The target is ATP synthase subunit delta from Coprococcus sp. OM04-5BH.

Target sequence: MPMTQKTINFARVLLELGMDGSKLQEVRQIFADNPLLVDALICPVVSKKEKLQVVDRLFEGEIKNFLKVLCENDGIDELFEILDCYEKMKLEADNVLCATLVYVTPPDAEQKKKIEDFLCKKYNRTSVRLDMVKDESLLGGFVIKTMDREYDWSLAGRHRMMTQKLVMR

Starting nanobody, numbered sequentially along the chain: QVQLAESGGGLVQPGGSLRLSCSASGGTSGIYSMGWYRQAPGKQRELVASINVNMDFLTNYADSVKGRFTISRDNVEKRVYLEMNNLKPEDTAVYYCNAVIKIRFYWGQGTQVTVSS

Predicted starting complex, target first:
């Protein structure tokens, strides 16, 4: 399902607040550690007032106030989607290159560093976020996918490209 | 209800490597995130790594494992992997796979990783 406009709007609020990523992981940890209190937050027969009391007990600071607003707007079950949407917006704002690495045998540290260095240099970026995907249909090597291009360093792809003009986009 | 199955734990020397695998079955509809937490004796369970399976490029790592551990997802199945390299004695813990649906966490039974000389 695509993200709702509500999710996007709340993610923008987090962006304006400048919420620290470590605080967002603390939120996830609190939910991981408190399943009964999470059940209360989801439950439709628990009043909004009671849900706000749960938030008051579990959280402090600006994140607490954000979560309370979210409860008042019936959005608490979208919380983690909102946090993820915010993190995606923050990656874009921080000029982080996002790319997918497809493999059958995982790269070692040296191979991964070479891939990251290539991408940083090629796209003039300070850092890269690699999304790692295993695909057993590769013969060997790696496929790197960016928003606009595919760099096929697989055995099958390199063989095909030897007879064709390279596509660089 | 979603069920999680972990494999790949064991005993390894410092500097060694392990690969953990976790697959989800049963009520897997609505899983948006999968990942790994760990718990050492006498300590709280802590995040190791997580990956969003619906929104590309969203991974999180604990600071203590950045550069050494890599989380990845299978291209087809509801399965995630944790590649653990340059293992240290402080990585010794029970490693739990988790899946997240909305704001609720679901847990596997855990697999022991022991890093010892």

All structures and binding effects here are computational predictions rather than laboratory measurements.

Could mutating the binder's Phe105 to His give it a tighter hold on the target? This CDR3 residue rests against the target's Phe31, Ala32 and Phe80.

Prediction: No, a looser hold. Histidine keeps Ala32 but loses both phenylalanines, suggesting that its smaller, more polar ring suits this greasy patch less well.

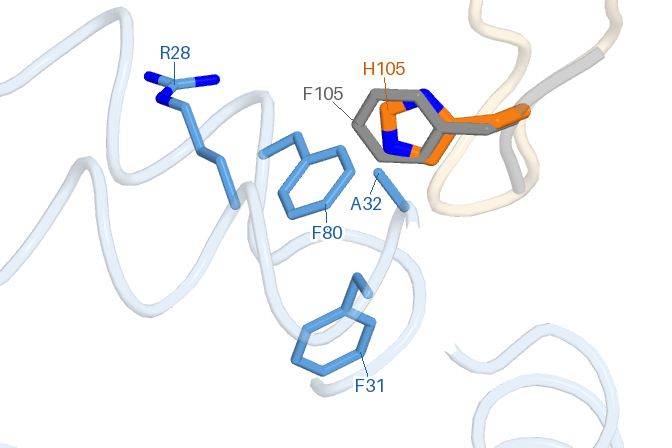
Phe105 to His near the target's Phe31, Ala32 and Phe80, with the old side chain gray, the new one orange and target residues blue. These views use one predicted model apiece and draw its polar contacts as dashes; a bond that most other predictions lack is treated as absent in the text.

Does changing Ile51 to Thr improve affinity? This binder residue, in CDR2, only grazes the target's Asp131.

Prediction: No, affinity drops sharply. The variant has no reliable docked position. So slight a contact cannot explain that, though isoleucine may support the nanobody's own fold.

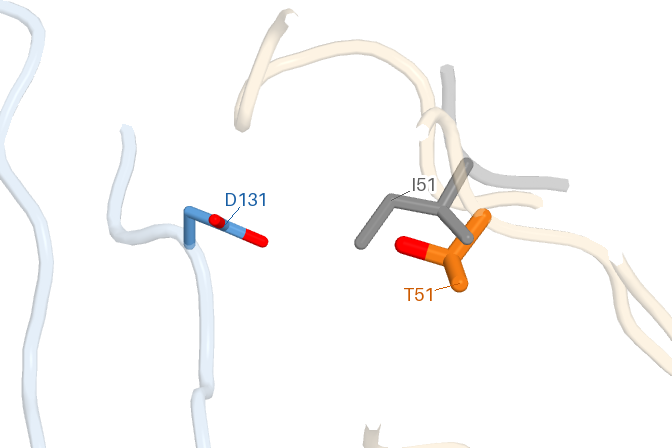
Ile51 to Thr, with the target's Asp131.

Is the Ile103 to Val variant an improvement? In the binder's CDR3, Ile103 nestles among the target's Phe31, Val38, Ile42, Ile76, Asp77 and Phe80.

Prediction: Yes, an improvement. Valine touches only Phe31 and Phe80, but the binder's Tyr32 gains hydrogen bonds to the target's Asp84 and the backbone of Phe80. Trimming one carbon may let neighboring loops settle closer. This becomes the best design so far.

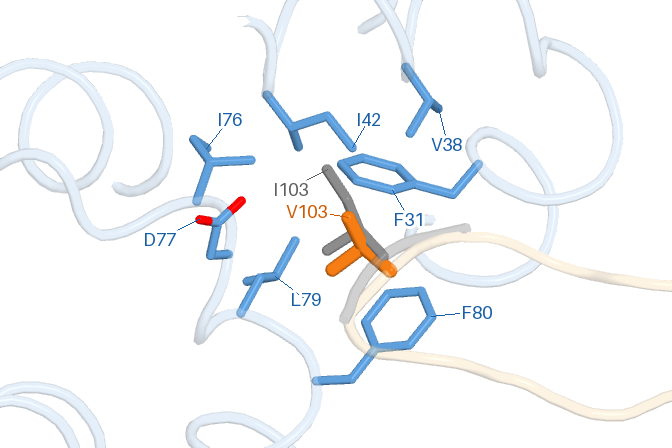
Ile103 to Val among the target's Phe31, Val38, Ile42 and Phe80.

With Val103 in place, could Phe105 to His tighten the hold? The binder's phenylalanine still lies against the target's Phe31, Ala32 and Phe80.

Prediction: No, a much looser hold. Histidine hydrogen-bonds to the backbone of Phe31 and touches Ala32 and Pro35, but leaves Phe80. The binder's Tyr32 also loses its new bonds. One polar contact seems poor compensation for the aromatic packing.

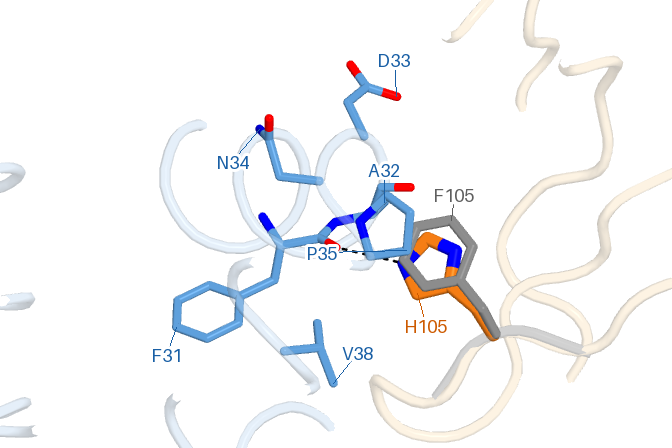
Phe105 to His near the target's Phe31, Ala32 and Pro35, with the old binder laid onto the new pose.

Would Phe105 to Leu raise affinity? It puts an aliphatic side chain where the binder's ring meets the target's Phe31, Ala32 and Phe80.

Prediction: No, affinity falls steeply. No convincing complex emerges. Being hydrophobic is apparently insufficient here, and the patch probably needs a broad, flat, nonpolar ring.

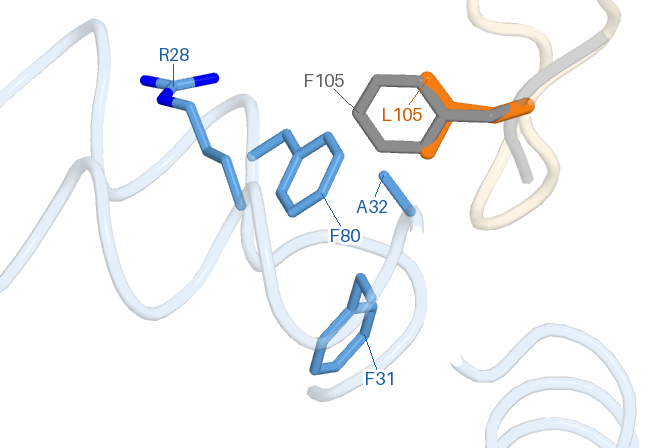
Phe105 to Leu, laid onto the earlier pose near the target's Phe31, Ala32 and Phe80.

Does the Asn54 to Lys variant bind better? Asn54, in the binder's CDR2, has no consistent contact with the target.

Prediction: Yes, an improvement. Lysine merely brushes the target's Met1, but contacts shift elsewhere. The binder's Tyr37 hydrogen-bonds to Gln25, and the backbones of its Asp56 and Phe57 bond to Lys88 and Asp131. A few others go, including binder Thr59's bond to Arg129. Lysine's own contact hardly explains the gain, though positive charge may suit this acidic region. Lys54 joins Val103 in the best design so far.

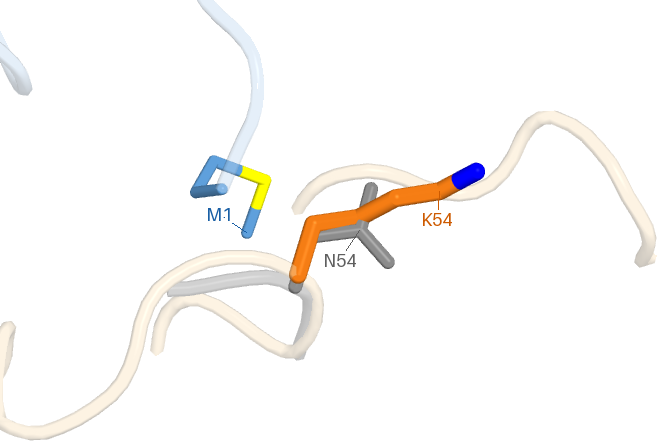
Asn54 to Lys, with the target's Met1.

Could Phe105 to His strengthen the grip now that Lys54 is present? The binder's ring here contacts the target's Arg28 as well as Phe31, Ala32 and Phe80.

Prediction: No, a far weaker grip. The variant finds no dependable binding position. Histidine has now fared worse in three backgrounds, which points to a need for phenylalanine's nonpolar face.

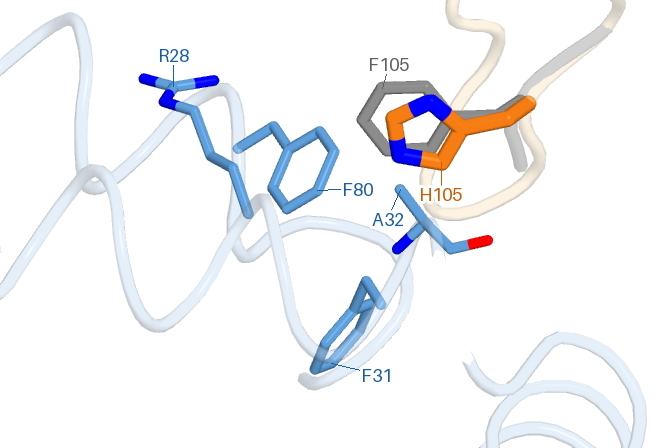
Phe105 to His, laid onto the earlier pose near the target's Arg28, Phe31, Ala32 and Phe80.

Is affinity any higher with Asp56 to Asn? This binder residue in CDR2 bonds through its backbone to the target's Lys88, and its negative charge sits near that of Asp131.

Prediction: No, affinity is about steady. Asparagine keeps the backbone bond and removes the like-charge pairing, so that repulsion probably costs little. Asp56 stays.

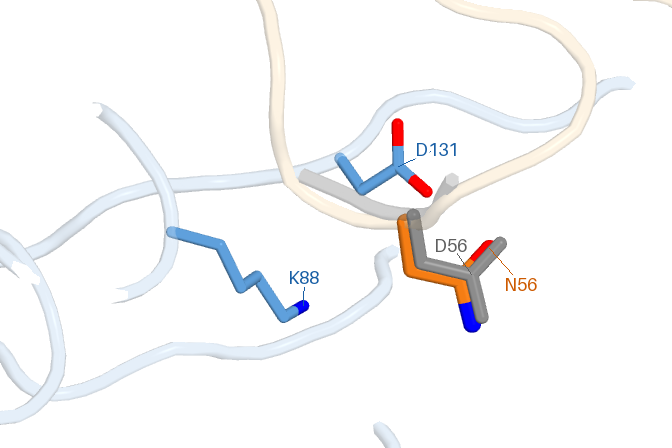
Asp56 to Asn, with the target's Lys88 and Asp131.

Does Phe57 to Gly represent an improvement? The binder's CDR2 ring lies on the target's Cys98, Ala99 and Asp131, while its backbone hydrogen-bonds to Arg129 and Asp131.

Prediction: No, binding is neither better nor worse. Glycine keeps only the backbone bond to Asp131. Despite its contacts, the ring appears to contribute little overall. The mutation is not kept.

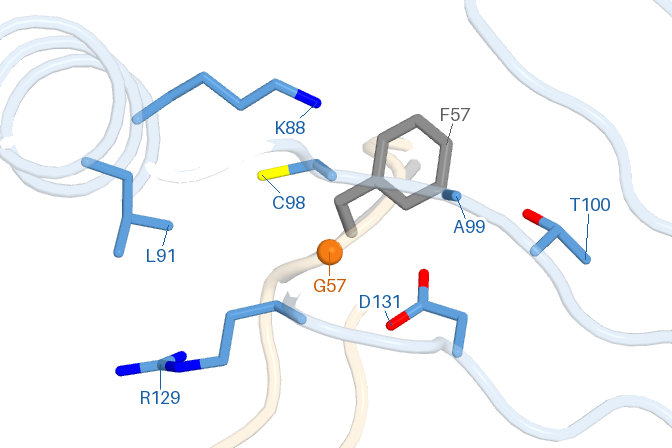
Phe57 to Gly near the target's Cys98, Ala99, Arg129 and Asp131.

Could Tyr32 to Arg give a tighter hold? In the binder's CDR1, Tyr32 leans on the target's Phe80, Glu81 and Asp84, and hydrogen-bonds to Asp84.

Prediction: Yes, a tighter hold. Arginine still lies along Phe80 and Glu81 and forms a salt bridge with Asp84, although the binder's Arg73 loses its bridge to Asp131. A long side chain with a positively charged, flat tip seems well matched to this acidic helix. The best design so far now includes Arg32.

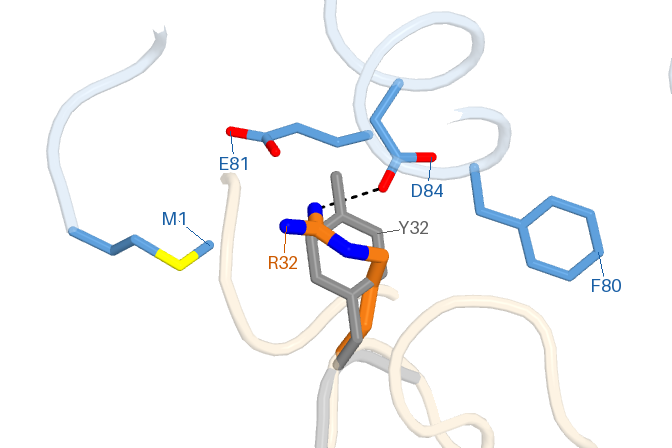
Tyr32 to Arg beside the target's Phe80, Glu81 and Asp84.

Will Arg104 to His improve affinity? This CDR3 arginine of the binder forms a salt bridge with the target's Asp39.

Prediction: No, affinity drops sharply. The complex cannot be placed with confidence. Histidine is shorter and mostly uncharged at neutral pH, so it probably cannot sustain the bridge.

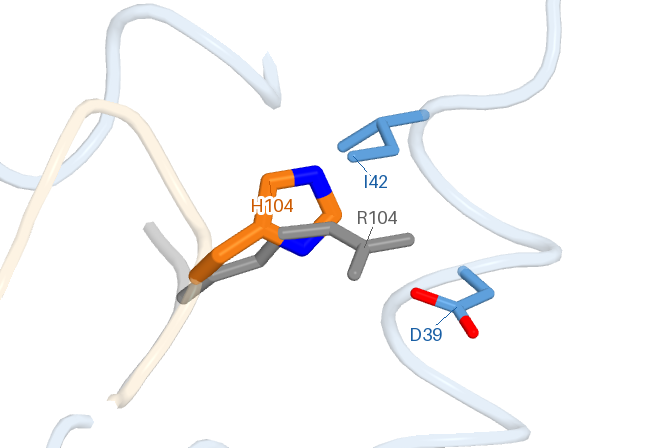
Arg104 to His, laid onto the earlier pose near the target's Asp39 and Ile42.

Is Val103 to Leu a step forward? The binder's valine now sits against the target's Phe31, Asp77, Leu79 and Phe80.

Prediction: No, a large regression. No trustworthy docking is found. Leucine is the same size as the original isoleucine, so shape is the likelier problem: isoleucine and valine branch next to the backbone, while leucine branches farther out.

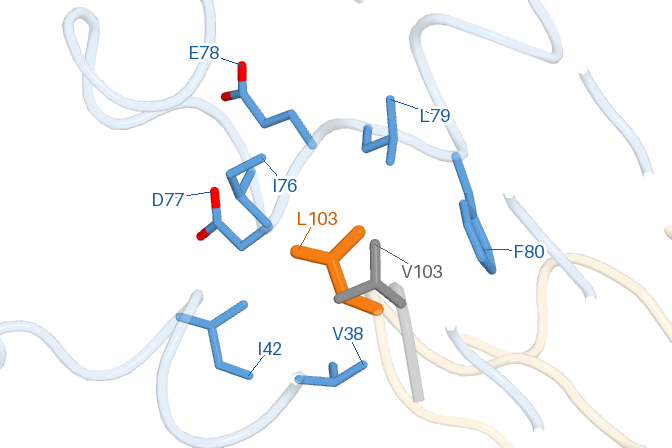
Val103 to Leu, laid onto the earlier pose near the target's Ile76, Asp77, Leu79 and Phe80.

Could Phe57 to Tyr firm up the hold? The mutation adds a hydroxyl to the binder ring that covers the target's Cys98, Ala99 and Asp131.

Prediction: No, the hold stays similar. Tyrosine preserves the existing contacts and adds packing and a hydrogen bond with Thr100. As with glycine, the side chain here seems to matter little, and Phe57 remains.

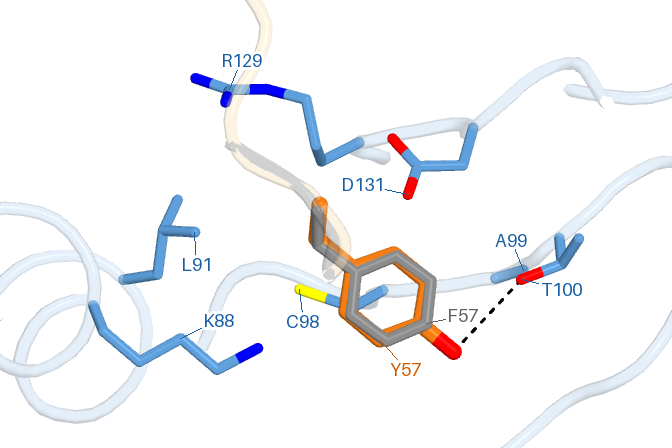
Phe57 to Tyr near the target's Cys98, Ala99, Thr100 and Asp131.

Does Val103 to Ala increase affinity? It shortens the binder side chain that meets the target's Phe31, Asp77, Leu79 and Phe80.

Prediction: No, affinity falls a long way. The variant has no credible bound arrangement. A lone methyl group probably leaves the pocket underfilled, and it lacks the branch that valine and isoleucine share.

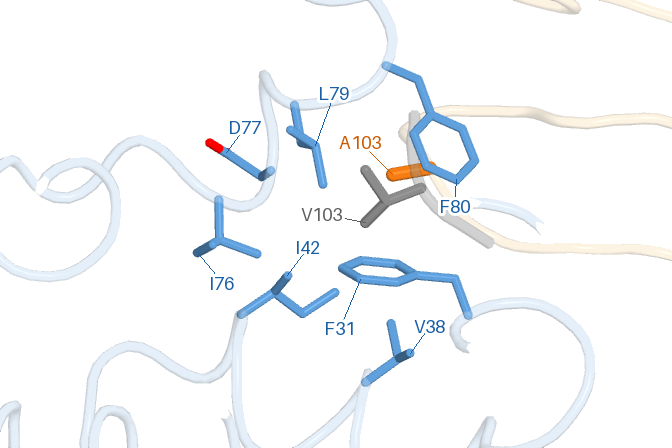
Val103 to Ala, laid onto the earlier pose near the target's Phe31, Leu79 and Phe80.

Does the Arg32 to Lys variant improve binding? The binder's arginine runs along the target's Phe80 and Glu81 and pairs with Asp84.

Prediction: No, a major regression. The binder's position becomes uncertain even though the charge is unchanged. Tyrosine and arginine both offer a flat group that can pack and donate hydrogen bonds, which may be what lysine is missing.

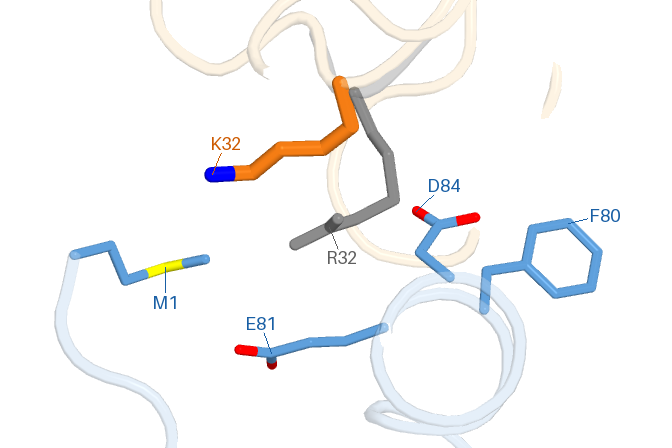
Arg32 to Lys, laid onto the earlier pose near the target's Phe80, Glu81 and Asp84.

Could Leu58 to Arg give the binder a tighter hold? This CDR2 leucine rests against the target's Asp84 and Glu87.

Prediction: No, a much looser hold. Arginine touches Glu87 without forming a salt bridge and loses Asp84. The hydrogen bonds from binder Tyr37 to Gln25 and binder Asp56 to Lys88 also disappear. Leucine's compact packing seems more useful here than an opposite charge.

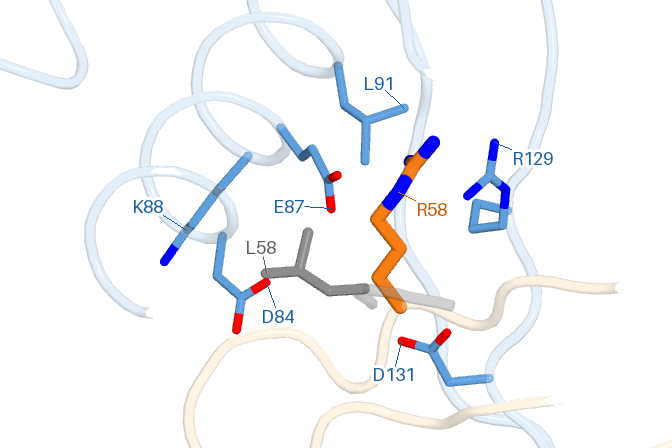
Leu58 to Arg near the target's Asp84, Glu87 and Lys88.

The best design overall combines Ile103 to Val, Asn54 to Lys and Tyr32 to Arg. It is predicted to bind far better than the starting nanobody, with a confidently modelled interface.

Final sequence: QVQLAESGGGLVQPGGSLRLSCSASGGTSGIRSMGWYRQAPGKQRELVASINVKMDFLTNYADSVKGRFTISRDNVEKRVYLEMNNLKPEDTAVYYCNAVIKVRFYWGQGTQVTVSS

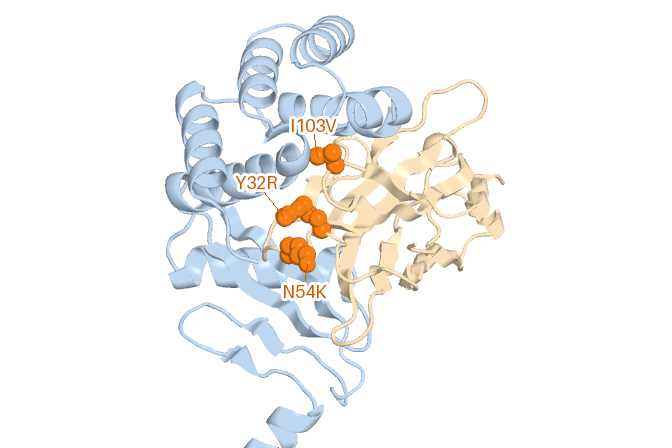
The final complex, with the target pale blue, the binder pale orange and the mutated side chains as orange spheres.

So what does this target want? The predictions favor close nonpolar packing around its Phe31 and Phe80, supplied by phenylalanine at binder position 105 and a small side chain branched near the backbone at 103, with valine ahead of isoleucine. They favor arginines at binder positions 32 and 104, paired with the target's Asp84 and Asp39, along with lysine at 54, leucine at 58 and isoleucine at 51. The binder's framework residues Arg73 and Asn75 also make backbone bonds to the target's Met132 and Lys134, though neither was mutated.

Binder positions 56 and 57 tolerate the changes tried, with no predicted gain. The mutations the predictions argue against are histidine or leucine at 105, leucine or alanine at 103, histidine at 104, lysine at 32, threonine at 51 and arginine at 58. On this surface, matching charge or hydrophobicity appears to help most when the side chain's shape fits too.